# Predicted effects of antibody mutations at a lysine-rich site on arsenate reductase

A glutamine stands out at this site: it is an uncharged, hydrogen-bonding side chain among lysines. It belongs to arsenate reductase from Bacteroidota, an enzyme of the family that reduces arsenate to arsenite. The binder is an antibody Fv with a heavy chain (HC) and a light chain (LC). Every structure and every binding effect described here is a computed prediction; none has been measured.

Target, arsenate reductase: MNKLYYLSTCDTCKKIIKIWSPLKSLFLIDLKKNPINQADLNELYSLTKSYEMLFNKRALLFREYKKKNPNPKEKDYKKLILTHYSYLKRPILIINNTLVAGNSEKSIKLGLNKIKKLF

Starting antibody, HC then LC: VH: QVQLQQSGPELVKPGASVKISCKASGYTFTDYDMSWVKQRPGEGPEWIGRINPEDGDISSTGKFKDKATLTADKSSNTAYIHLSSLTSEDSAVYFCARANGLTSLDYWGQGTTLTVSS VL: DIQMTQSPASLSASVGEAVTITCRLSENVYDNLAWYQQKQGKSPQLLVYRADNLAEGVPSRFSGSGSGTQFSLKINSLQPEDFGTYYCQHADVNGATFGGGTKLEIK

Computed backbone of the complex, before any changes:
């Protein structure tokens, strides 16, 4: 299923969604309302083979976590993502079993190209 | 249609052990952690721990680490709590509850009353 | 260790009134707070998760608000079935903690 994970309270996500102009054939998931569960994360992991690749290291909560846990492993990244949406990179686009994560200019351009191929 | 069905009430002597079961239906068992909660009469709920049925990973409070052992059986969609060296302080209702995003408990079992009596 | 203070401990109100229950925490938990209702002899039931998201099947007269260290549960137009005990709850990767509870009695 083609999906877009976003955060409705994130201005950067809203800006990217406007650029991508996603159609109704793309399933939109607001992380504020729909906590990511293990099945959702397992799908993302199957496409990245790494929880760290999905992880937002700029999350404010992570700074405090690292003070007590300075060398997180894959298992730690998995657990953190399941506790709060701030730990997950966003937006996350899944099209035809390929994943584009984050808000970099490269990611935005790649996501736009993949969305255009649906049309 | 998510259901968590717990085993029946237990009456046991001090020093014994007990195993309480929680059978899940109506969802994919391995997709959510299962939490266990203790509630003594007249008191609020107290979280014991949780288990990830997919990989067996456990989180629990230090208070319960030597008291409670959590397991899950993927083939029967059943989670278990094993309570050992029972005392009257262990007399309570024990609930299983499905963890949603590890931060909230969205579906609860009916509870299992444990009475430890000499 | 995070401390949770739930207030009031007990509350009486009439059908049709609005009530507010509060939960204060010693540390910033952002929006990571849930609310539960427990009727006598029954399991707790989730009302609100992540501060302000109403759980499925919960009547719209319930609402959650707050962030950081202070949170509220509001019940508008109280109904007879709303009496019981209400708990706030915080959780992280290490575990969960419940508040002390608020017993709501209908006059």
């Amino acid at each position: 299923m083609n999906k877009l994970y976003y955060l409705s309270t994130c201005d950067t996500c809203k800006k990217i969604i406007k650029i991508w102009s996603p159609l109704k054939s793309l399933f939109l998931i607001d992380l504020k309302k729909n906590p990511i569960n293990q099945a959702d994360l397992n799908e993302l992991y199957s496409l990245t083979k790494s929880y760290e690749m999905l992880f937002n290291k700029r999350a404010l909560l992570f700074r405090e976590y690292k003070k007590k846990n300075p060398n997180p492993k894959e298992k730690d990244y998995k657990k953190l993502i399941l506790t709060h949406y701030s730990y997950l990179k966003r937006p996350i686009l899944i099209i035809n079993n390929t994943l584009v994560a984050g808000n970099s200019e490269k990611s935005i351009k790649l996501g736009l190209n993949k969305i255009k191929k649906l049309f | 249609q998510v259901q968590l069905q717990q085993s029946g009430p237990e009456l046991v002597k001090p020093g014994a052990s007990v195993k309480i079961s929680c059978k899940a239906s109506g969802y994919t068992f391995t997709d959510y952690d299962m939490s266990w909660v203790k509630q003594r009469p007249g008191e609020g709920p107290e979280w014991i721990g949780r288990i990830n049925p997919e990989d067996g990973d456990i989180s629990s409070t230090g208070k319960f680490k030597d008291k409670a052992t959590l397991t899950a059986d993927k083939s029967s969609n059943t989670a278990y709590i094993h309570l050992s060296s029972l005392t009257s302080e262990d007399s309570a209702v024990y609930f299983c509850a499905r963890a949603n995003g590890l931060t909230s408990l969205d579906y609860w079992g009916q509870g299992t009353t444990l009475t430890v009596s000499s | 260790d995070i401390q949770m203070t739930q207030s009031p401990a007990s509350l009486s109100a009439s059908v049709g009134e609005a009530v507010t229950i509060t939960c204060r925490l010693s540390e910033n938990v952002y929006d990571n707070l849930a609310w539960y209702q427990q009727k006598q002899g029954k399991s707790p039931q989730l009302l609100v998760y992540r501060a302000d998201n109403l759980a499925e099947g919960v009547p719209s007269r319930f609402s959650g608000s707050g962030s950081g260290t202070q949170f509220s549960l509001k019940i508008n137009s109280l109904q007879p079935e709303d009496f019981g005990t209400y708990y706030c709850q915080h959780a992280d990767v290490n575990g969960a903690t419940f508040g002390g509870g608020t017993k709501l009695e209908i006059k």

Numbering is sequential along each chain, not an antibody scheme. The glutamine is target Q38. In the starting model it faces the first two heavy-chain loops, while target N42, K78 and K79 lie within reach of the second. The light chain covers target K32, K33 and P35 and reaches H84 and Y85. HC L102, in the third heavy-chain loop, rests on target L82 and T83. Each design below is compared with the parent sequence, meaning the best design up to that point.

## HC D33->N + LC Y49->K

In the HC D33->N + LC Y49->K variant, the predicted bond with the target is weaker than in the parent sequence. HC D33, in CDR-H1, hydrogen-bonds to target Q38. LC Y49, a framework residue, hydrogen-bonds to the backbone of target K33 and rests against P35. The variant settles into no reliable pose, so its new contacts cannot be described. One likely factor is the positive charge of K49, placed beside target lysines. The parent sequence stays.

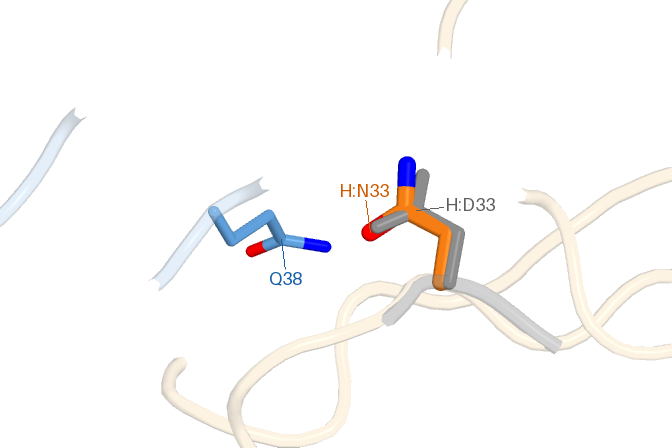
Close-up of HC D33->N laid onto the earlier design's pose, with the old side chain in gray, the new one in orange and target Q38 in blue. Only one of the repeated predictions is pictured each time, with dashes for its possible hydrogen bonds; the text counts only contacts that most of the models share.

## HC D33->Y + LC D52->E

Variant HC D33->Y + LC D52->E, scored against the target: a predicted gain in affinity. HC Y33 gives up the hydrogen bond of D33 and instead lightly touches target Q38, K79 and L82. LC E52, in CDR-L2, keeps the salt bridge of D52 with target K32. Nearby, the backbone of HC T30 now bonds to Q38, and HC L102 adds K79 and a backbone-backbone bond with L82. In exchange, HC D31 loses its backbone bond with Q38, HC D55 its salt bridge with K78, and HC D57 its contact with K75. The larger aromatic side chain at HC 33 may help by reaching more of the surface. Both mutations enter the parent sequence.

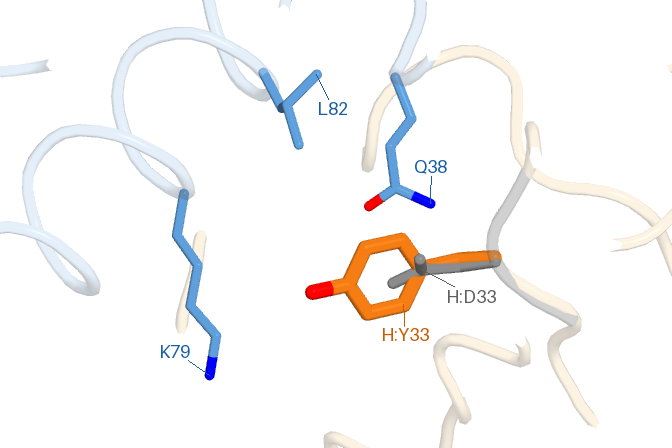
Close-up of HC D33->Y with target Q38, K79 and L82.

## HC D57->Y + HC L102->N

Variant HC D57->Y + HC L102->N: predicted affinity, large loss. In the parent sequence, HC D57 of CDR-H2 forms a salt bridge with target K79. HC L102 lies against K79, L82 and T83 and shares a backbone-backbone hydrogen bond with L82. With both replaced, no dependable pose emerges. A neutral tyrosine cannot supply the negative charge that D57 offers K79, which probably contributes. The parent sequence is unchanged.

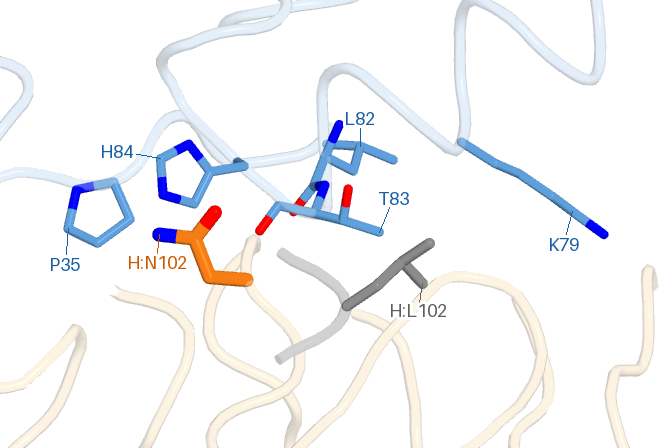
Close-up of HC L102->N laid onto the earlier design's pose, with target P35, K79, L82, T83 and H84.

## HC D57->Q + LC N32->K + LC N53->F

The HC D57->Q + LC N32->K + LC N53->F variant is a drop: it is predicted to bind the target much worse. HC D57 again loses its charge, and with it the means of pairing with target K79, a plausible part of the loss. LC N32, in CDR-L1, only grazes target T83 and H84 in the parent sequence. LC N53, in CDR-L2, hydrogen-bonds through its side chain to the backbone of K32. The model gives no trustworthy placement for the replacements, so their shares cannot be separated. The parent sequence remains.

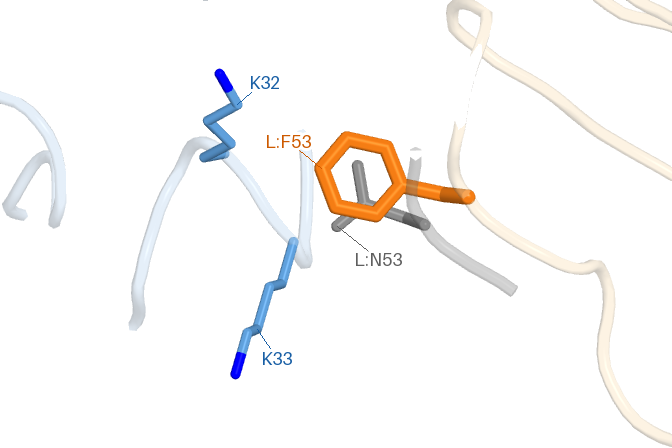
Close-up of LC N53->F with target K32 and K33.

## HC D31->H + HC N52->Y + HC D57->T

If we introduce HC D31->H + HC N52->Y + HC D57->T, what we expect to see is much looser binding. In the parent sequence, HC D31 touches target A39, HC N52 hydrogen-bonds to Q38, and HC D57 pairs with K79. The variant has no well-defined pose. Threonine is another uncharged replacement at HC 57, so losing the partner for K79 may again matter, although the other mutations could be equally responsible. None is carried forward.

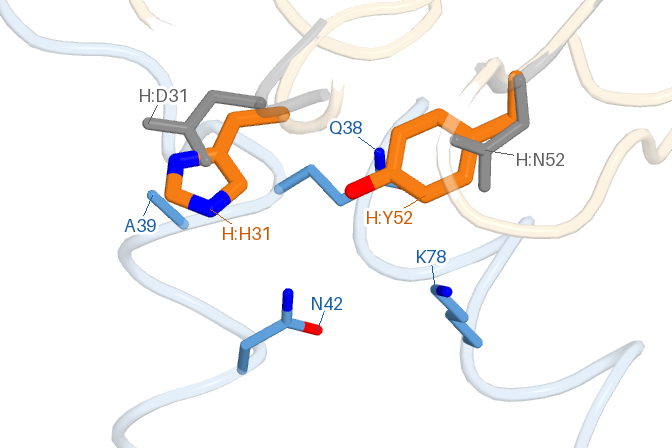
Close-up of HC D31->H and HC N52->Y laid onto the earlier design's pose, with target Q38, A39, N42 and K78.

## HC D31->N + HC Y33->L + LC E52->S

In the HC D31->N + HC Y33->L + LC E52->S variant, the predicted bond with the target is far weaker than in the parent sequence. The parent contacts at stake are HC D31 against target A39, the light touch of HC Y33 on Q38, K79 and L82, and the salt bridge between LC E52 and K32. None can be traced in the variant, whose pose is uncertain. Leucine removes the aromatic ring at HC 33, one possible cause among the three mutations. The parent sequence stands.

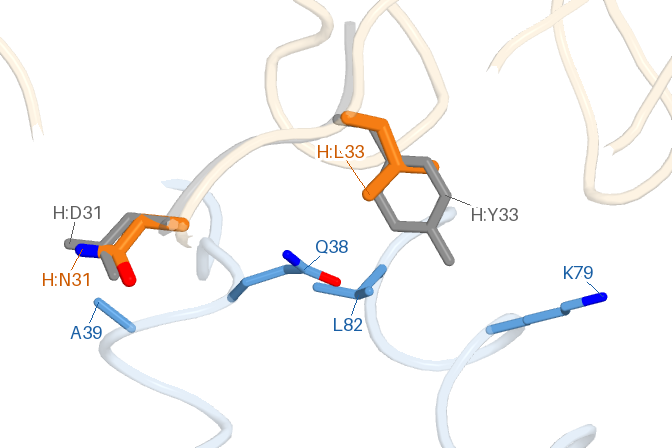
Close-up of HC D31->N and HC Y33->L with target Q38, A39, K79 and L82.

## HC Y32->T + HC Y33->N + HC N52->T

Variant HC Y32->T + HC Y33->N + HC N52->T, scored against the target: a large predicted loss in affinity. HC Y32 hydrogen-bonds to target N37 and lies against it, HC Y33 brushes Q38, K79 and L82, and HC N52 hydrogen-bonds to Q38. The variant yields no pose firm enough to show what replaces these contacts. At HC 33, asparagine is smaller than tyrosine and lacks its ring, which may contribute. The parent sequence is kept.

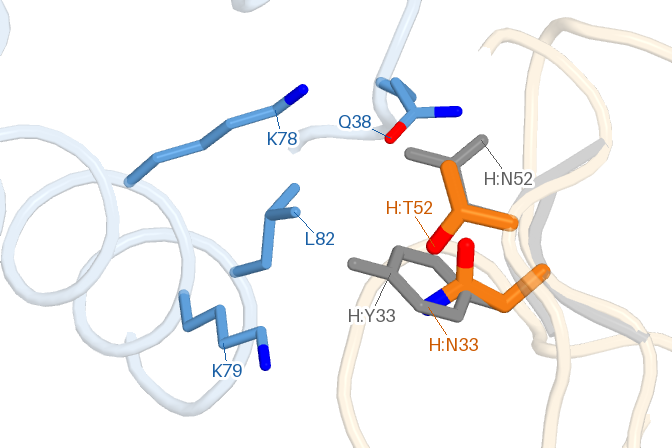
Close-up of HC Y33->N and HC N52->T laid onto the earlier design's pose, with target Q38, K78, K79 and L82.

## HC D31->N + HC L102->Y + LC E52->Q

Variant HC D31->N + HC L102->Y + LC E52->Q: predicted affinity, large loss. The mutations fall on the HC D31 contact with target A39, the HC L102 contacts with K79, L82 and T83, and the LC E52 salt bridge with K32. The model cannot place the new side chains with confidence, and the contacts do not show which change is to blame. The parent sequence carries on.

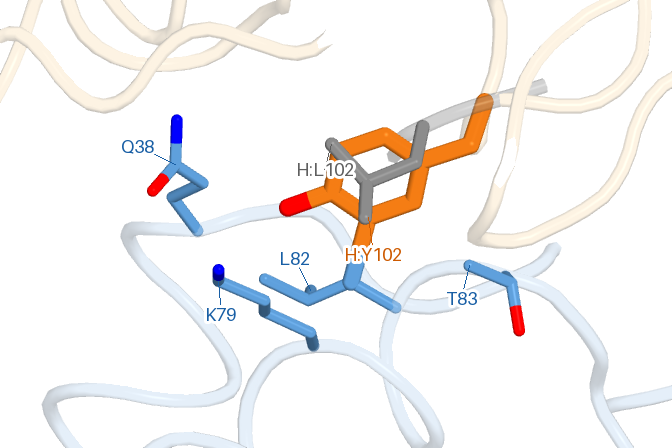
Close-up of HC L102->Y with target Q38, K79, L82 and T83.

## HC Y32->L + HC L102->F

The HC Y32->L + HC L102->F variant is a drop: it is predicted to bind the target much worse. HC Y32 is the parent's partner for target N37, and HC L102 covers K79, L82 and T83. Phenylalanine stays greasy but is bulkier than leucine, so size may matter at HC 102 as well as greasiness. With no stable pose and a second mutation present, that remains tentative. Neither mutation is retained.

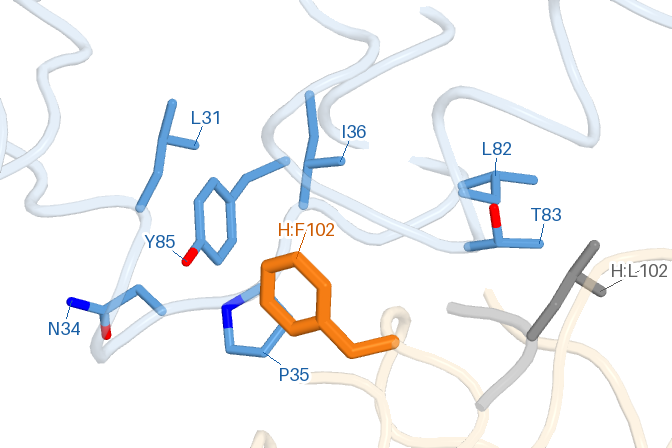
Close-up of HC L102->F laid onto the earlier design's pose, with target L31, N34, P35, I36, L82, T83 and Y85.

## HC D31->N + LC D92->S

If we introduce HC D31->N + LC D92->S, what we expect to see is steady binding. HC N31 still rests against target A39, as D31 does. LC S92, in CDR-L3, still makes only a faint contact with T83, as D92 does. Neither aspartate has a charged partner on the target here, which may be why removing both charges costs nothing. Without a gain, the parent sequence stays.

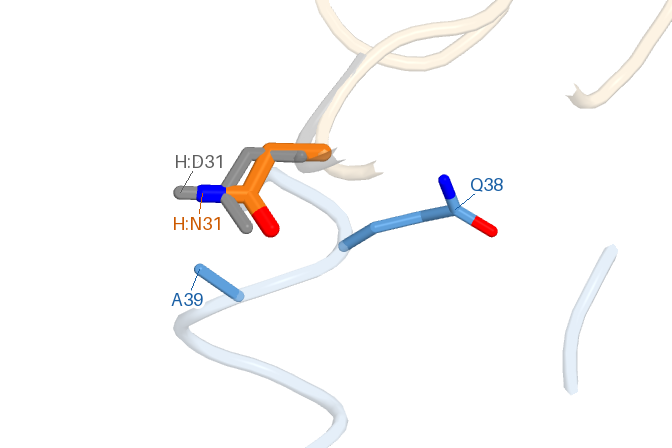
Close-up of HC D31->N with target Q38 and A39.

## LC N53->T + LC V93->G

In the LC N53->T + LC V93->G variant, the predicted bond with the target is far weaker than in the parent sequence. LC N53 hydrogen-bonds to the backbone of target K32, while LC V93, in CDR-L3, covers part of K79 and L80. Glycine has no side chain to provide that cover, a likely contributor. The pose is too unsure to weigh it against the change at LC 53. Both mutations are dropped.

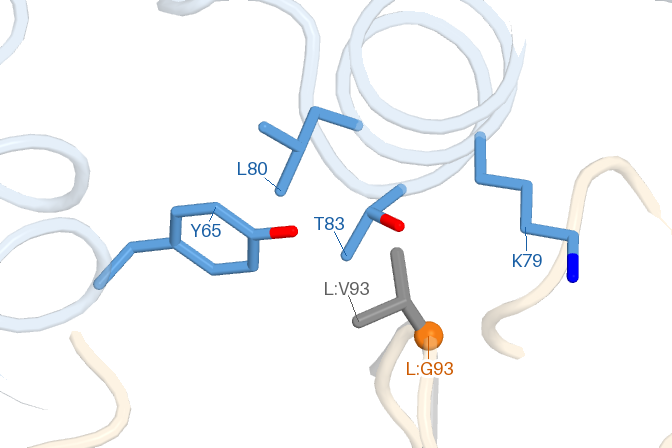
Close-up of LC V93->G with target Y65, K79, L80 and T83.

## LC N32->D + LC N53->D

Variant LC N32->D + LC N53->D, scored against the target: a large predicted loss in affinity. LC N32 has slight contact with target T83 and H84, and LC N53 bonds to the backbone of K32. Adding negative charge near a lysine might look attractive, yet the prediction goes the other way. Without a clear pose, the contacts do not explain why. The parent sequence is retained.

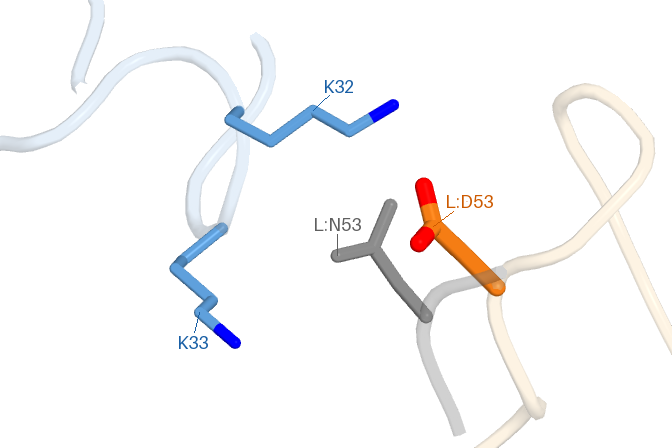
Close-up of LC N53->D with target K32 and K33.

## HC Y32->W + LC Y30->T + LC Y49->R

Variant HC Y32->W + LC Y30->T + LC Y49->R: predicted affinity, loss. Here the contacts can be followed. HC W32 leaves target N37 and only skims Q38. LC T30, in CDR-L1, keeps L61 and H84 but loses Y85. LC R49 holds no lasting contact, giving up both the K33 backbone and P35; its positive charge beside target lysines may be unwelcome. HC D57 regains K75, while HC L102 loses T83. The parent sequence stays.

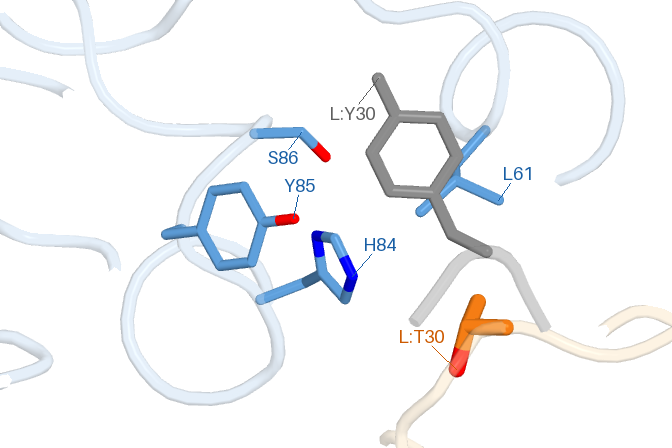
Close-up of LC Y30->T with target L61, H84, Y85 and S86.

## HC T30->N + LC Y30->R + LC N53->T

The HC T30->N + LC Y30->R + LC N53->T variant brings no gain and no loss in predicted binding. HC N30 keeps the backbone hydrogen bond to target Q38. LC R30 loses Y85 but reaches L60, keeps L61 and H84, and hydrogen-bonds to S86. LC T53 retains only a weak contact with K32, and LC R50 loses its bond to the backbone of T83. These gains and losses may offset one another. The parent sequence is not replaced.

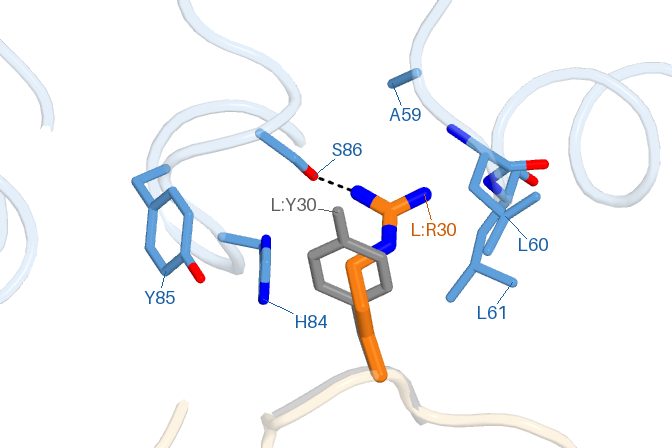
Close-up of LC Y30->R with target A59, L60, L61, H84, Y85 and S86.

## HC Y33->L + LC N53->Q

If we introduce HC Y33->L + LC N53->Q, what we expect to see is much looser binding. HC Y33 lightly touches target Q38, K79 and L82, and LC N53 bonds to the K32 backbone. Glutamine keeps the amide but is longer, which may move it out of place; the missing ring at HC 33 could matter just as much. No reliable pose settles the question. The parent sequence remains.

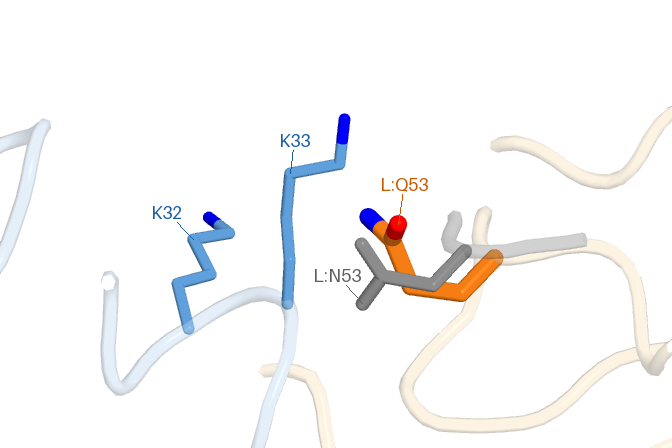
Close-up of LC N53->Q with target K32 and K33.

## HC N100->S + LC R50->H + LC E52->T

In the HC N100->S + LC R50->H + LC E52->T variant, the predicted bond with the target is far stronger than in the parent sequence. HC S100, in CDR-H3, touches target P35 more lightly than N100. LC T52 gives up the salt bridge with K32 for a faint contact. LC H50 loses the R50 bond to the T83 backbone but keeps Y85, adds P35, and bonds to K32 through its own backbone and to the K32 backbone through its side chain. Elsewhere, HC D31 regains its backbone bond with Q38, and HC E54 now touches Q38. Removing arginine's positive charge near K32 may help, though the mutations were not tested apart. All three join the parent sequence.

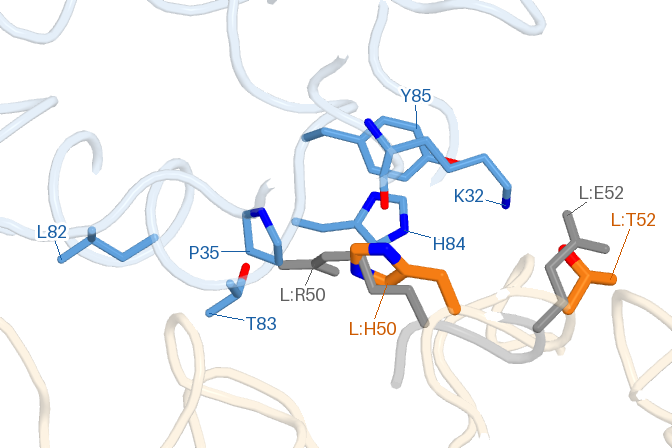
Close-up of LC R50->H and LC E52->T with target K32, P35, L82, T83, H84 and Y85.

## HC Y32->T + LC H50->L

Variant HC Y32->T + LC H50->L, scored against the target: a predicted gain in affinity. HC T32 loses target N37 and merely grazes Q38. LC L50 keeps its backbone bond to K32 and its contact with Y85, but loses P35 and the side-chain bond to the K32 backbone. HC D31 loses its backbone bond with Q38, and LC V93 its contact with T83. Contacts mostly disappear, so they do not explain the gain. Both mutations are carried forward.

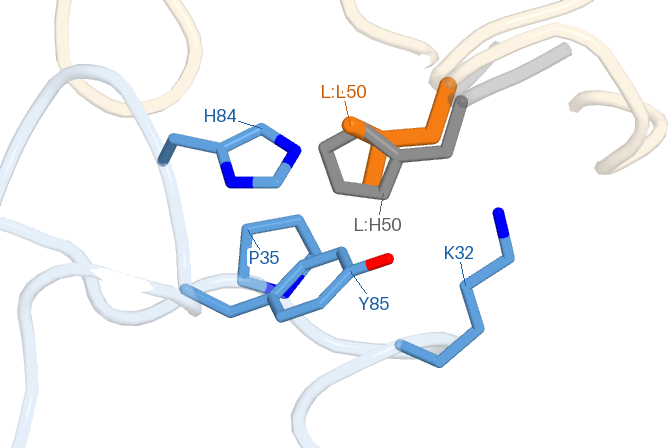
Close-up of LC H50->L with target K32, P35, H84 and Y85.

## The final design

The best design overall is this last one. Relative to the starting antibody it carries HC Y32->T, HC D33->Y, HC N100->S, LC R50->L and LC D52->T, and its predicted improvement is large.

Final antibody, HC then LC: VH: QVQLQQSGPELVKPGASVKISCKASGYTFTDTYMSWVKQRPGEGPEWIGRINPEDGDISSTGKFKDKATLTADKSSNTAYIHLSSLTSEDSAVYFCARASGLTSLDYWGQGTTLTVSS VL: DIQMTQSPASLSASVGEAVTITCRLSENVYDNLAWYQQKQGKSPQLLVYLATNLAEGVPSRFSGSGSGTQFSLKINSLQPEDFGTYYCQHADVNGATFGGGTKLEIK

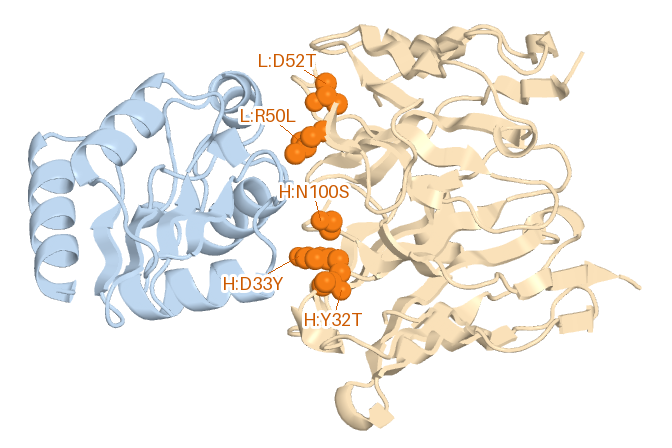
The whole final complex, with the target in pale blue, the binder in pale orange and the side chains that differ from the start as orange spheres.

## What this target wants from a binder

The predictions favor negative charge where target lysines can be paired. In the final model, HC D57 meets K79, HC E54 meets K78, and LC D31 meets K32. Uncharged replacements at HC 57 appear only in large losses, always alongside other mutations. Charge is no universal remedy: LC 52 loses its salt bridge within a strongly improved design.

Around Q38 and N42, polar contacts carry the interface: HC N52 and the backbone of HC T30 bond to Q38, and HC E54 bonds to N42. Tyrosine looks best at HC 33, while asparagine and leucine there occur only in weaker designs. HC 32 does not need its tyrosine, since threonine sits in the final design.

Over L80, L82 and T83, the predictions favor leucine at HC 102 and valine at LC 93. Asparagine, tyrosine and phenylalanine at HC 102, and glycine at LC 93, all come with large losses.

Along K32 to P35, LC Y49 and LC N53 reach the target backbone. Lysine or arginine at LC 49 is best avoided. Asparagine is the safer choice at LC 53, although threonine there once left predicted binding level. At LC 50, uncharged histidine and then leucine accompany the gains. Most of these mutations were made in groups, so each lesson is a lead to test singly, not a settled rule.